# Mutating a nanobody against a YbjN domain-containing protein

The target is a YbjN domain-containing protein from Hyphomonas sp.

Target sequence: MRCFAVIGLVLSASFPAAAEPVSMMSAKQALADAGADGVALAYNDGSPVISGTMDETPFEALLSGCGGTDLTCTRVQLQACFALPGQSRIEALEFVNDWNGGNRLTIAAAQDDWLGQSACLKYVDDLEGMSRFGKDEIFLWRIELEDFRQAVADMAPQAVTADRLDSGGP

Starting nanobody, numbered sequentially along the chain: EVQLVESGGGLVQPGGSLRLSCAASGYTSIINLTGWYRQAPGKGREFVAAIDNFGITKYADSVKGRFTISRDNSKNTVYLQMNSLRAEDTAVYYCAASRLGILAKDYWGQGTQVTVSS

Structure prediction before any mutation:
């Protein structure tokens, strides 16, 4: 029993080596294996961008710091954006501030888009010194994404001026 | 690569109804938001209604309670049901769709005329 307790701790400490290097192809495959649909590769100003849907939510993966013959990358950013139709700039900023004030693995940013306000959920992984962009990271992203989607769905245009001024007419 | 085709405009009497359709074709899975804008002669473009890819809607105050935006994903089509039409609703109605994010882009239809007149 005493010898097995020491052996048990050693076995628990014998974790696998660090994750494999990340390339645009390995990131694309990891996303597809994790259940992303329609995964496609594009370039934005020389940086690879992978797009697809996760649980019917459009997302993008931006890889950067890519080099060498294998195009191994040092950074990945996952991003999904949600329209906030009917929200003022202030309402959008309060929403993302409330999200960021929680105990979150992601960061949300409000943006002005040409059809109104939007909020983008972002996850950034700095891959220097052996990447961990794989099943566990994508699973955490999927959970945060679903929580954010629900938060957006629960957000109502509750500003008195947004709902009342015109509907209080006639 | 995304094209929007509007239909359903026309002439209607006050108090009448029309249903506008916006059919999207091409790579539509990347669209985050679809909406309707209108422009009356001599005026700027005015927001009417929008619906996102999860069914969350917004309306301009001037149309709330009279207009309903809806979506049929199987047809890649967004509808604007316009009830209790008034002379002030006379405008060219434009469908717009937006892709958000790093590869952001917008798409506009050609516009369809709605005329509310006795």
């Amino acid at each position: 029993m005493r010898c097995f307790a020491v052996i048990g701790l050693v076995l628990s400490a014998s974790f696998p080596a660090a994750a494999e290097p990340v390339s645009m192809m390995s990131a694309k495959q990891a996303l597809a294996d994790a259940g992303a649909d329609g995964v496609a590769l594009a370039y934005n100003d020389g940086s690879p961008v992978i797009s697809g849907t996760m649980d019917e939510t459009p997302f993008e993966a931006l890889l950067s710091g890519c080099g060498g013959t294998d195009l191994t990358c040092t950074r990945v950013q996952l991003q999904a954006c949600f329209a906030l139709p009917g929200q003022s700039r202030i309402e959008a900023l309060e929403f993302v501030n409330d999200w960021n004030g929680g105990n979150r693995l992601t960061i949300a940013a409000a943006q002005d888009d040409w059809l109104g306000q939007s909020a983008c959920l972002k996850y950034v992984d700095d891959l220097e010194g052996m990447s961990r962009f794989g099943k566990d990271e994508i699973f955490l992203w999927r959970i945060e994404l679903e929580d954010f989607r629900q938060a957006v769905a629960d957000m109502a245009p509750q500003a008195v001026t947004a709902d009342r001024l015109d509907s209080g007419g006639p | 690569e995304v094209q929007l085709v509007e239909s359903g405009g026309g002439l209607v009497q006050p108090g009448g109804s029309l249903r506008l359709s916006c059919a999207a074709s091409g790579y539509t899975s990347i669209i985050n938001l679809t909406g309707w804008y209108r422009q009356a002669p001599g005026k700027g473009r005015e927001f009417v209604a929008a619906i996102d890819n999860f069914g969350i809607t917004k309306y301009a105050d001037s149309v709330k309670g009279r207009f309903t935006i809806s979506r049929d994903n199987s047809k890649n089509t967004v509808y604007l049901q316009m009830n209790s039409l008034r002379a002030e609703d006379t405008a060219v109605y434009y469908c717009a769709a937006s892709r958000l994010g790093i590869l952001a882009k917008d798409y506009w239809g050609q516009g369809t005329q709605v005329t509310v007149s006795s």

Every structure and binding effect described here is computed, and none has been measured.

## 1. G101->S

With G101->S, predicted binding comes out far weaker than for the starting nanobody, which remains the working design. The binder's G101 lies in CDR3, the third binding loop, and just grazes target E60, Q79 and C81. The serine variant cannot be placed reliably on the target. Glycine fits tight spaces and allows unusual backbone angles, so even a small side chain may crowd the site or distort the loop.

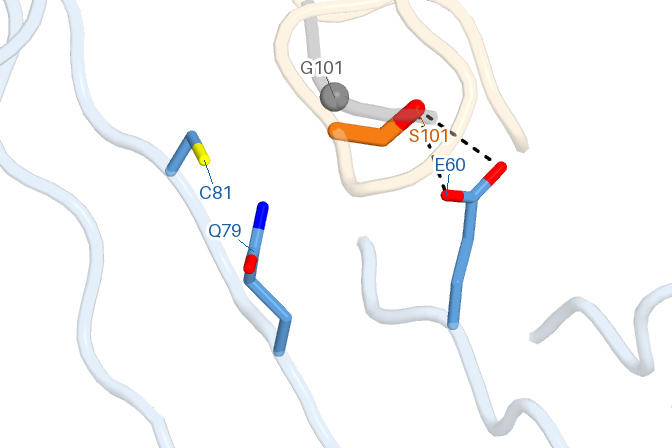
G101->S beside target E60, Q79 and C81, with the old residue in gray, the new one in orange and the target's residues in blue. The close-ups each come from a single predicted structure, whose polar contacts are dashed; the description keeps to bonds found in a majority of the models.

## 2. L33->V

Our model estimates that L33->V greatly diminishes binding, so leucine stays. The binder's L33, in CDR1, rests against target A83, P85 and L115, a nonpolar patch. With valine, no dependable binding arrangement emerges. Valine is also nonpolar, but it is shorter and branches closer to the backbone, which suggests that reach and shape matter here.

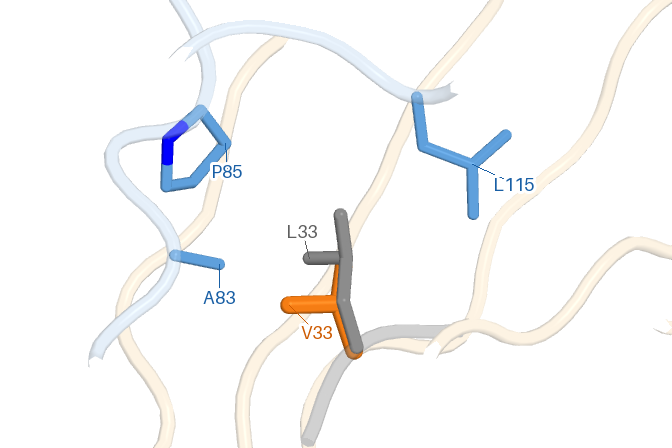
L33->V laid onto the working design's pose, with target A83, P85 and L115.

## 3. L33->Q and L103->N

Introducing L33->Q and L103->N is predicted to decrease affinity sharply, and neither is kept. The binder's L103, in CDR3, contacts target N44 and V49 while its backbone hydrogen-bonds to target E60. Both mutations replace a leucine with a polar amide, and the variant's position on the target becomes uncertain. Burying amides against nonpolar surfaces is probably costly, though the two effects cannot be separated.

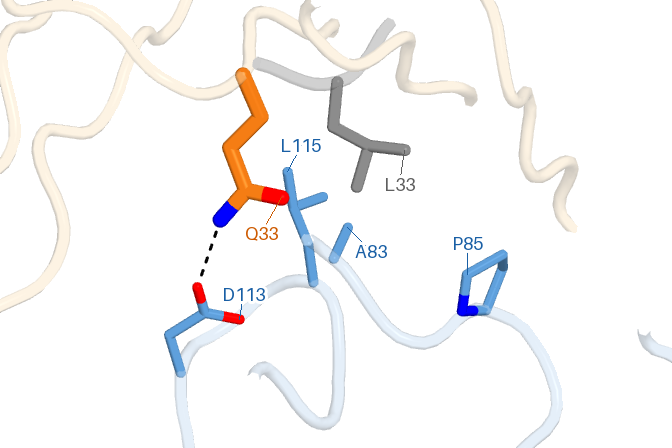
L33->Q with target A83, P85, D113 and L115.

## 4. L33->F and L103->Y

In our computational screen, L33->F with L103->Y is predicted to weaken binding greatly, leaving the working design unchanged. The same two binder leucines now become aromatic, and no trustworthy complex results. The rings may be too bulky for the spaces beside target L115 and V49, although either mutation could account for the loss.

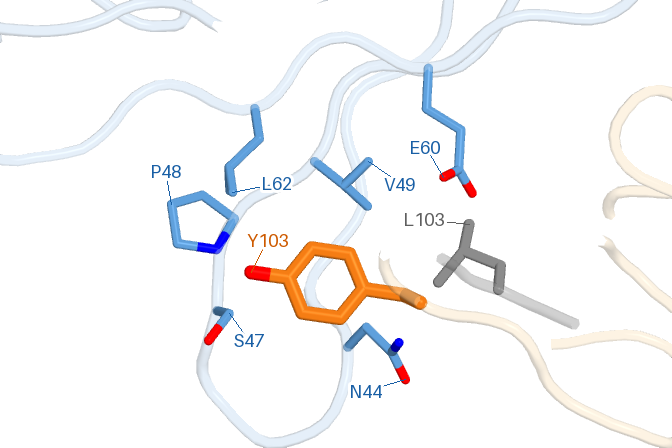
L103->Y among target N44, S47, P48, V49, E60 and L62.

## 5. L103->T

Variant L103->T is computed to be affinity-lowering and is set aside. Here the binder's position 103 changes alone, giving a clear loss and no reliable structure of the complex. Threonine is shorter and more polar than leucine, so it plausibly covers target V49 less well. Its branching near the backbone might also disturb the hydrogen bond to target E60.

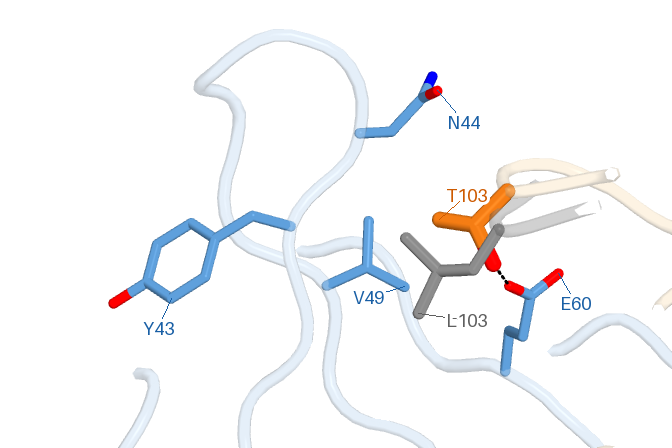
L103->T with target Y43, N44, V49 and E60.

## 6. S98->I and G101->L

With S98->I and G101->L in CDR3, the complex is expected to form much less readily, so both are dropped. The binder's S98 touches target L115 beforehand, but the variant's placement is too uncertain to assign new contacts. Since serine alone is poorly tolerated at 101, the larger leucine is a reasonable suspect. The effect of isoleucine at 98 remains unknown.

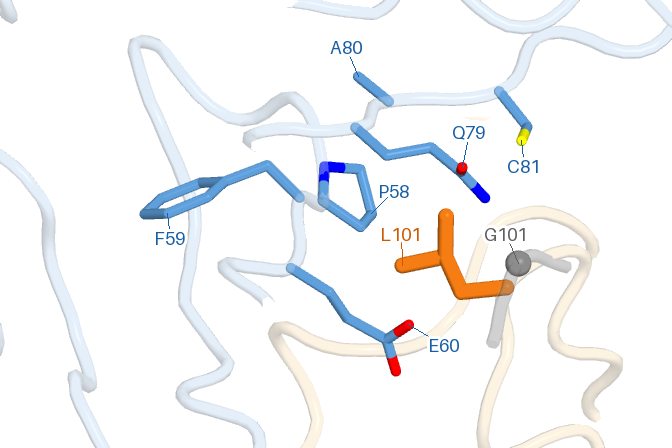
G101->L beside target P58, F59, E60, Q79, A80 and C81.

## 7. F54->S

With F54->S, modelled binding comes out weaker than for the working design, which is retained. The binder's F54, in CDR2, lies against target T57, F82 and R149. The serine variant has no well-defined position on the target. The likely cost is the loss of nonpolar surface to cover the ring of target F82 and the hydrocarbon part of R149.

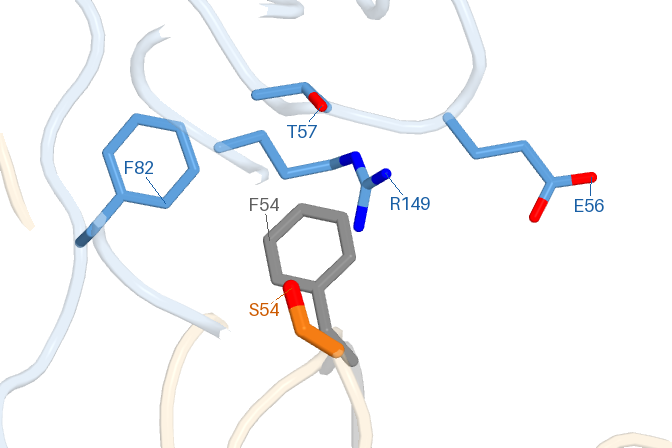
F54->S laid onto the working design's pose, with target E56, T57, F82 and R149.

## 8. F54->L and K58->N

Our model estimates that F54->L with K58->N boosts binding, and this variant becomes the working design. The binder's L54 keeps contact with target F82 and R149 and exchanges T57 for the nonpolar V152. Also in CDR2, N58 touches target P85 as the lysine did, and the unchanged I56 gains contact with target A156.

An aromatic ring is evidently dispensable at 54, and leucine may fit this patch better. However, removing the charge at 58 could also contribute, so the credit belongs to the pair.

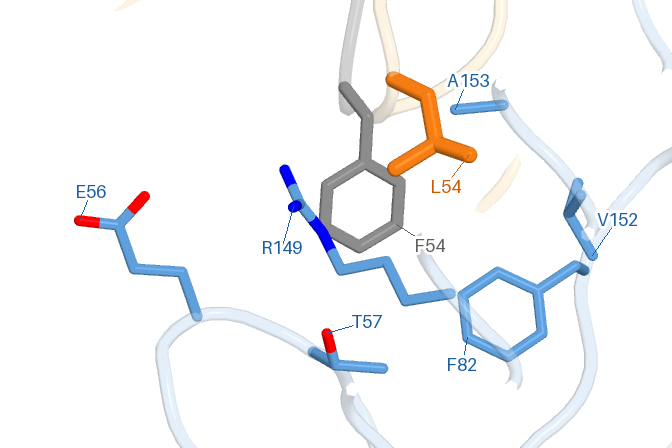
F54->L with target E56, T57, F82, R149, V152 and A153.

## 9. I102->H and L103->Y

Introducing I102->H and L103->Y greatly decreases predicted affinity, and the pair is discarded. In the working design, the binder's I102 sits against target E60 and L62, and L103 against target N44, V49 and E60. Both backbones hydrogen-bond to E60. The variant yields no convincing complex, perhaps because two rigid, partly polar rings cannot pack here while keeping the backbone close enough for those bonds.

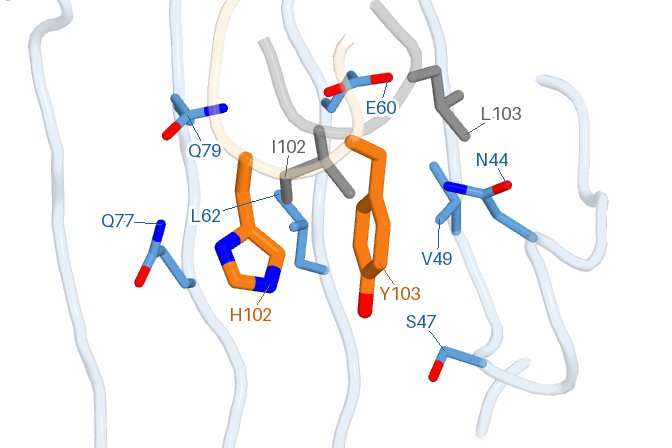
I102->H and L103->Y near target N44, V49, E60, L62 and Q79.

## 10. S98->M

In our computational screen, S98->M is predicted to strengthen binding, and it joins the working design. Before the mutation, the binder's S98 touches target W114 and hydrogen-bonds to it. Methionine gives up that bond but lies against both W114 and L115 of the target.

Because this is a single mutation, the gain can be assigned to it. A flexible, nonpolar side chain covering tryptophan and leucine appears to be worth more than a hydrogen bond that water could also supply.

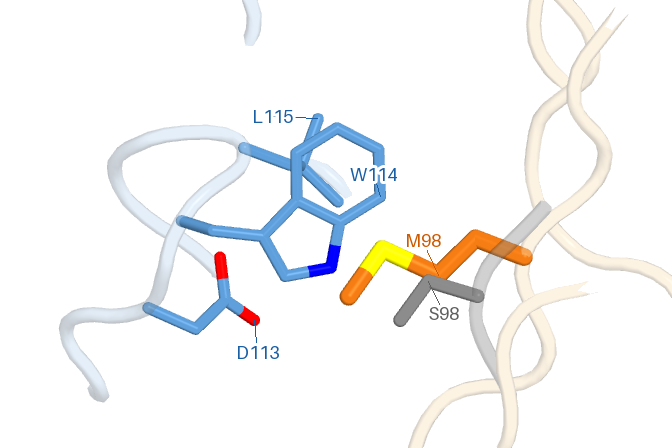
S98->M with target D113, W114 and L115.

## 11. I30->S and D52->S

Variant I30->S with D52->S is computed to be strongly affinity-enhancing, and both mutations are carried forward. The binder's position 30, in CDR1, only brushes target P58 with either side chain. In CDR2, D52 scarcely reaches target A83 and P85, whereas S52 settles against P85. Farther away, the binder's L103 gains contact with target A42.

Aspartate is costly to strip of water beside a nonpolar patch, so a small neutral serine may permit a closer fit. The contacts point toward position 52, but neither mutation is tested alone.

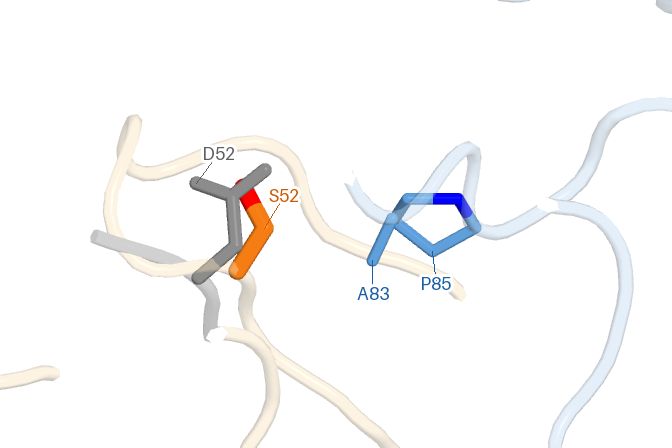
D52->S beside target A83 and P85.

## 12. N58->M and L103->M

After N58->M and L103->M, the complex is expected to form far less readily, so the working design stands. The binder's M58 touches target P85 and G86, just as N58 does. M103 loses target A42, keeps V49 and the backbone bond to E60, and adds packing against Y43, N44 and E60. The binder's R99 even gains a salt bridge to target E60.

These contacts do not explain the loss. A variant can touch more of the target and still fare worse.

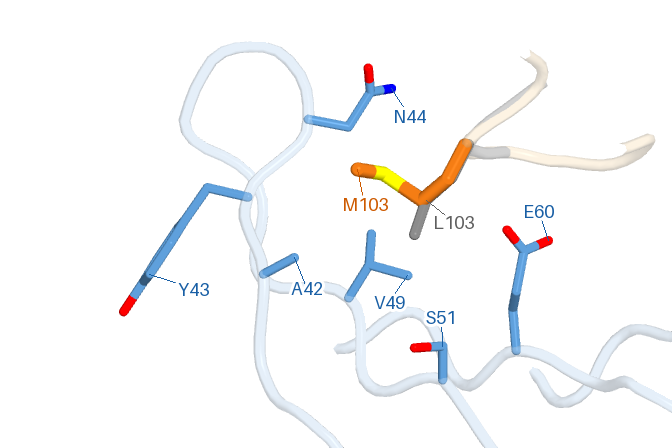
L103->M among target A42, Y43, N44, V49, S51 and E60.

## 13. G101->D and L103->G

With G101->D and L103->G, predicted binding comes out much weaker than for the working design, and neither is adopted. The variant cannot be positioned with confidence, so any explanation rests on the old contacts. Aspartate at binder position 101 would put a negative charge near target E60, while glycine at 103 removes the side chain covering target A42 and V49. Either change could be damaging.

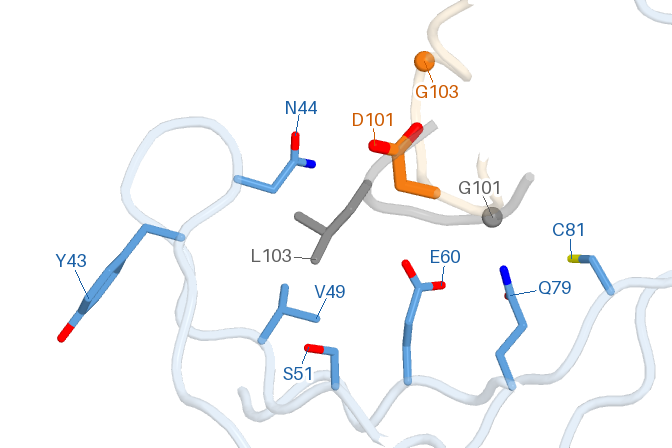
G101->D and L103->G laid onto the working design's pose, near target N44, V49, E60, Q79 and C81.

## 14. I102->N and L103->P

Our model estimates that I102->N with L103->P severely diminishes binding, and the variant is rejected. No reliable bound structure is found. Asparagine would place a polar group where the binder's I102 meets target L62. Proline restricts the backbone and lacks an amide hydrogen, so at 103 it may disrupt the loop's hydrogen bonding to target E60.

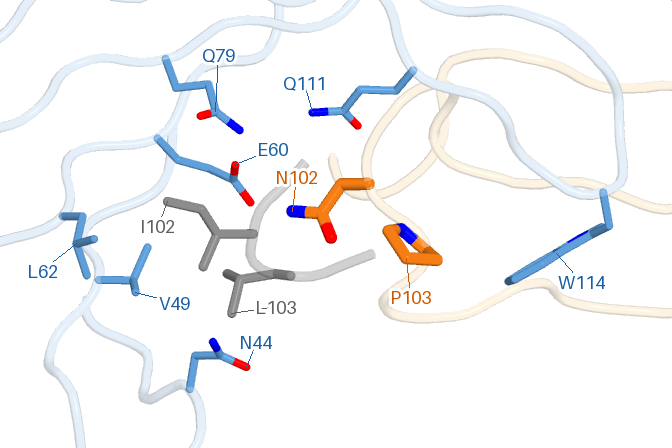
I102->N and L103->P laid onto the working design's pose, near target N44, V49, E60 and L62.

## 15. S52->R and G55->E

Introducing S52->R and G55->E into CDR2 is predicted to decrease affinity greatly, so both are left behind. The nanobody adopts a different pose. Its R52 contacts target A83 and L115 and forms a salt bridge with D113, in place of serine's contact with P85. The binder's G55 has a backbone hydrogen bond to target R164, whereas E55 makes no consistent contact. The larger charged residues probably do not fit the original arrangement, and the new salt bridge does not appear to compensate.

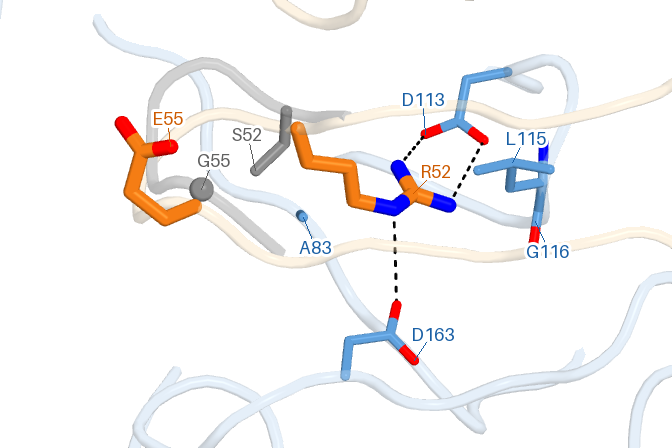
S52->R and G55->E, with the old binder laid onto the new pose, near target A83, D113, L115, G116 and D163.

## 16. A96->I

In our computational screen, A96->I is predicted to leave binding about unchanged, and the working design keeps alanine. The binder's A96, at the base of CDR3, has no persistent target contact, while isoleucine reaches target W114. The pairing is chemically sensible, and the contacts do not reveal why it brings no clear benefit.

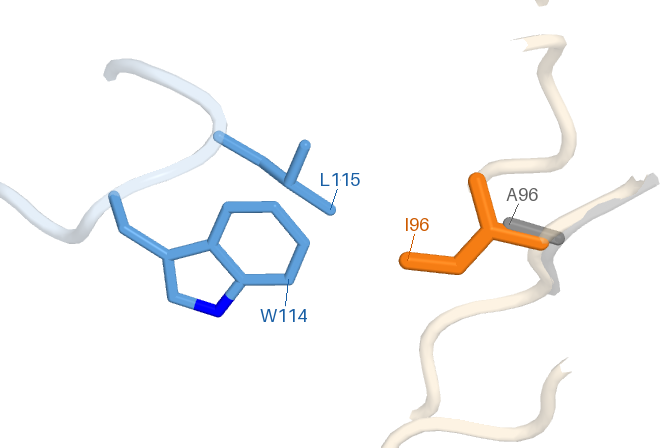
A96->I with target W114 and L115.

## The final design

The best design overall is variant 11, which carries I30->S, D52->S, F54->L, K58->N and S98->M. It is predicted to bind far better than the starting nanobody, and its interface is modelled with confidence.

Final sequence: EVQLVESGGGLVQPGGSLRLSCAASGYTSSINLTGWYRQAPGKGREFVAAISNLGITNYADSVKGRFTISRDNSKNTVYLQMNSLRAEDTAVYYCAAMRLGILAKDYWGQGTQVTVSS

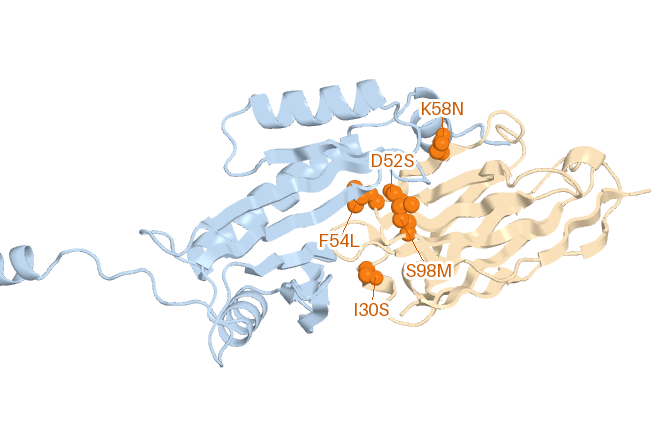
The whole final complex, with the target in pale blue, the binder in pale orange and the side chains that differ from the start as orange spheres.

## What this target wants from a binder

In CDR3, the predictions favor keeping G101, I102 and L103. The two aliphatic side chains cover target A42, N44, V49 and L62, while their backbones hydrogen-bond to target E60. Every variant that alters this stretch fares worse, although I102 is never changed alone. Methionine is favored over serine at binder position 98, against target W114 and L115.

Around target A83, P85 and L115, the predictions favor leucine at binder position 33 and a small neutral residue at 52, with asparagine nearby at 58. Position 54 appears to need a sizeable nonpolar side chain, such as leucine, facing target F82, R149 and V152. The support for S52, L54 and N58 comes from paired mutations, as does that for keeping G55 and its backbone bond to target R164. The binder's N32, Y37, I56, L100 and D106 complete the modelled interface, but their preferences are untested.

The predictions argue against shortening the key nonpolar side chains or making them polar, adding bulk to the 101–103 stretch, and placing large charged residues at 52 and 55 together. They favor nonpolar side chains of the right shape, with small residues between them, and they do not reliably reward extra contacts or salt bridges.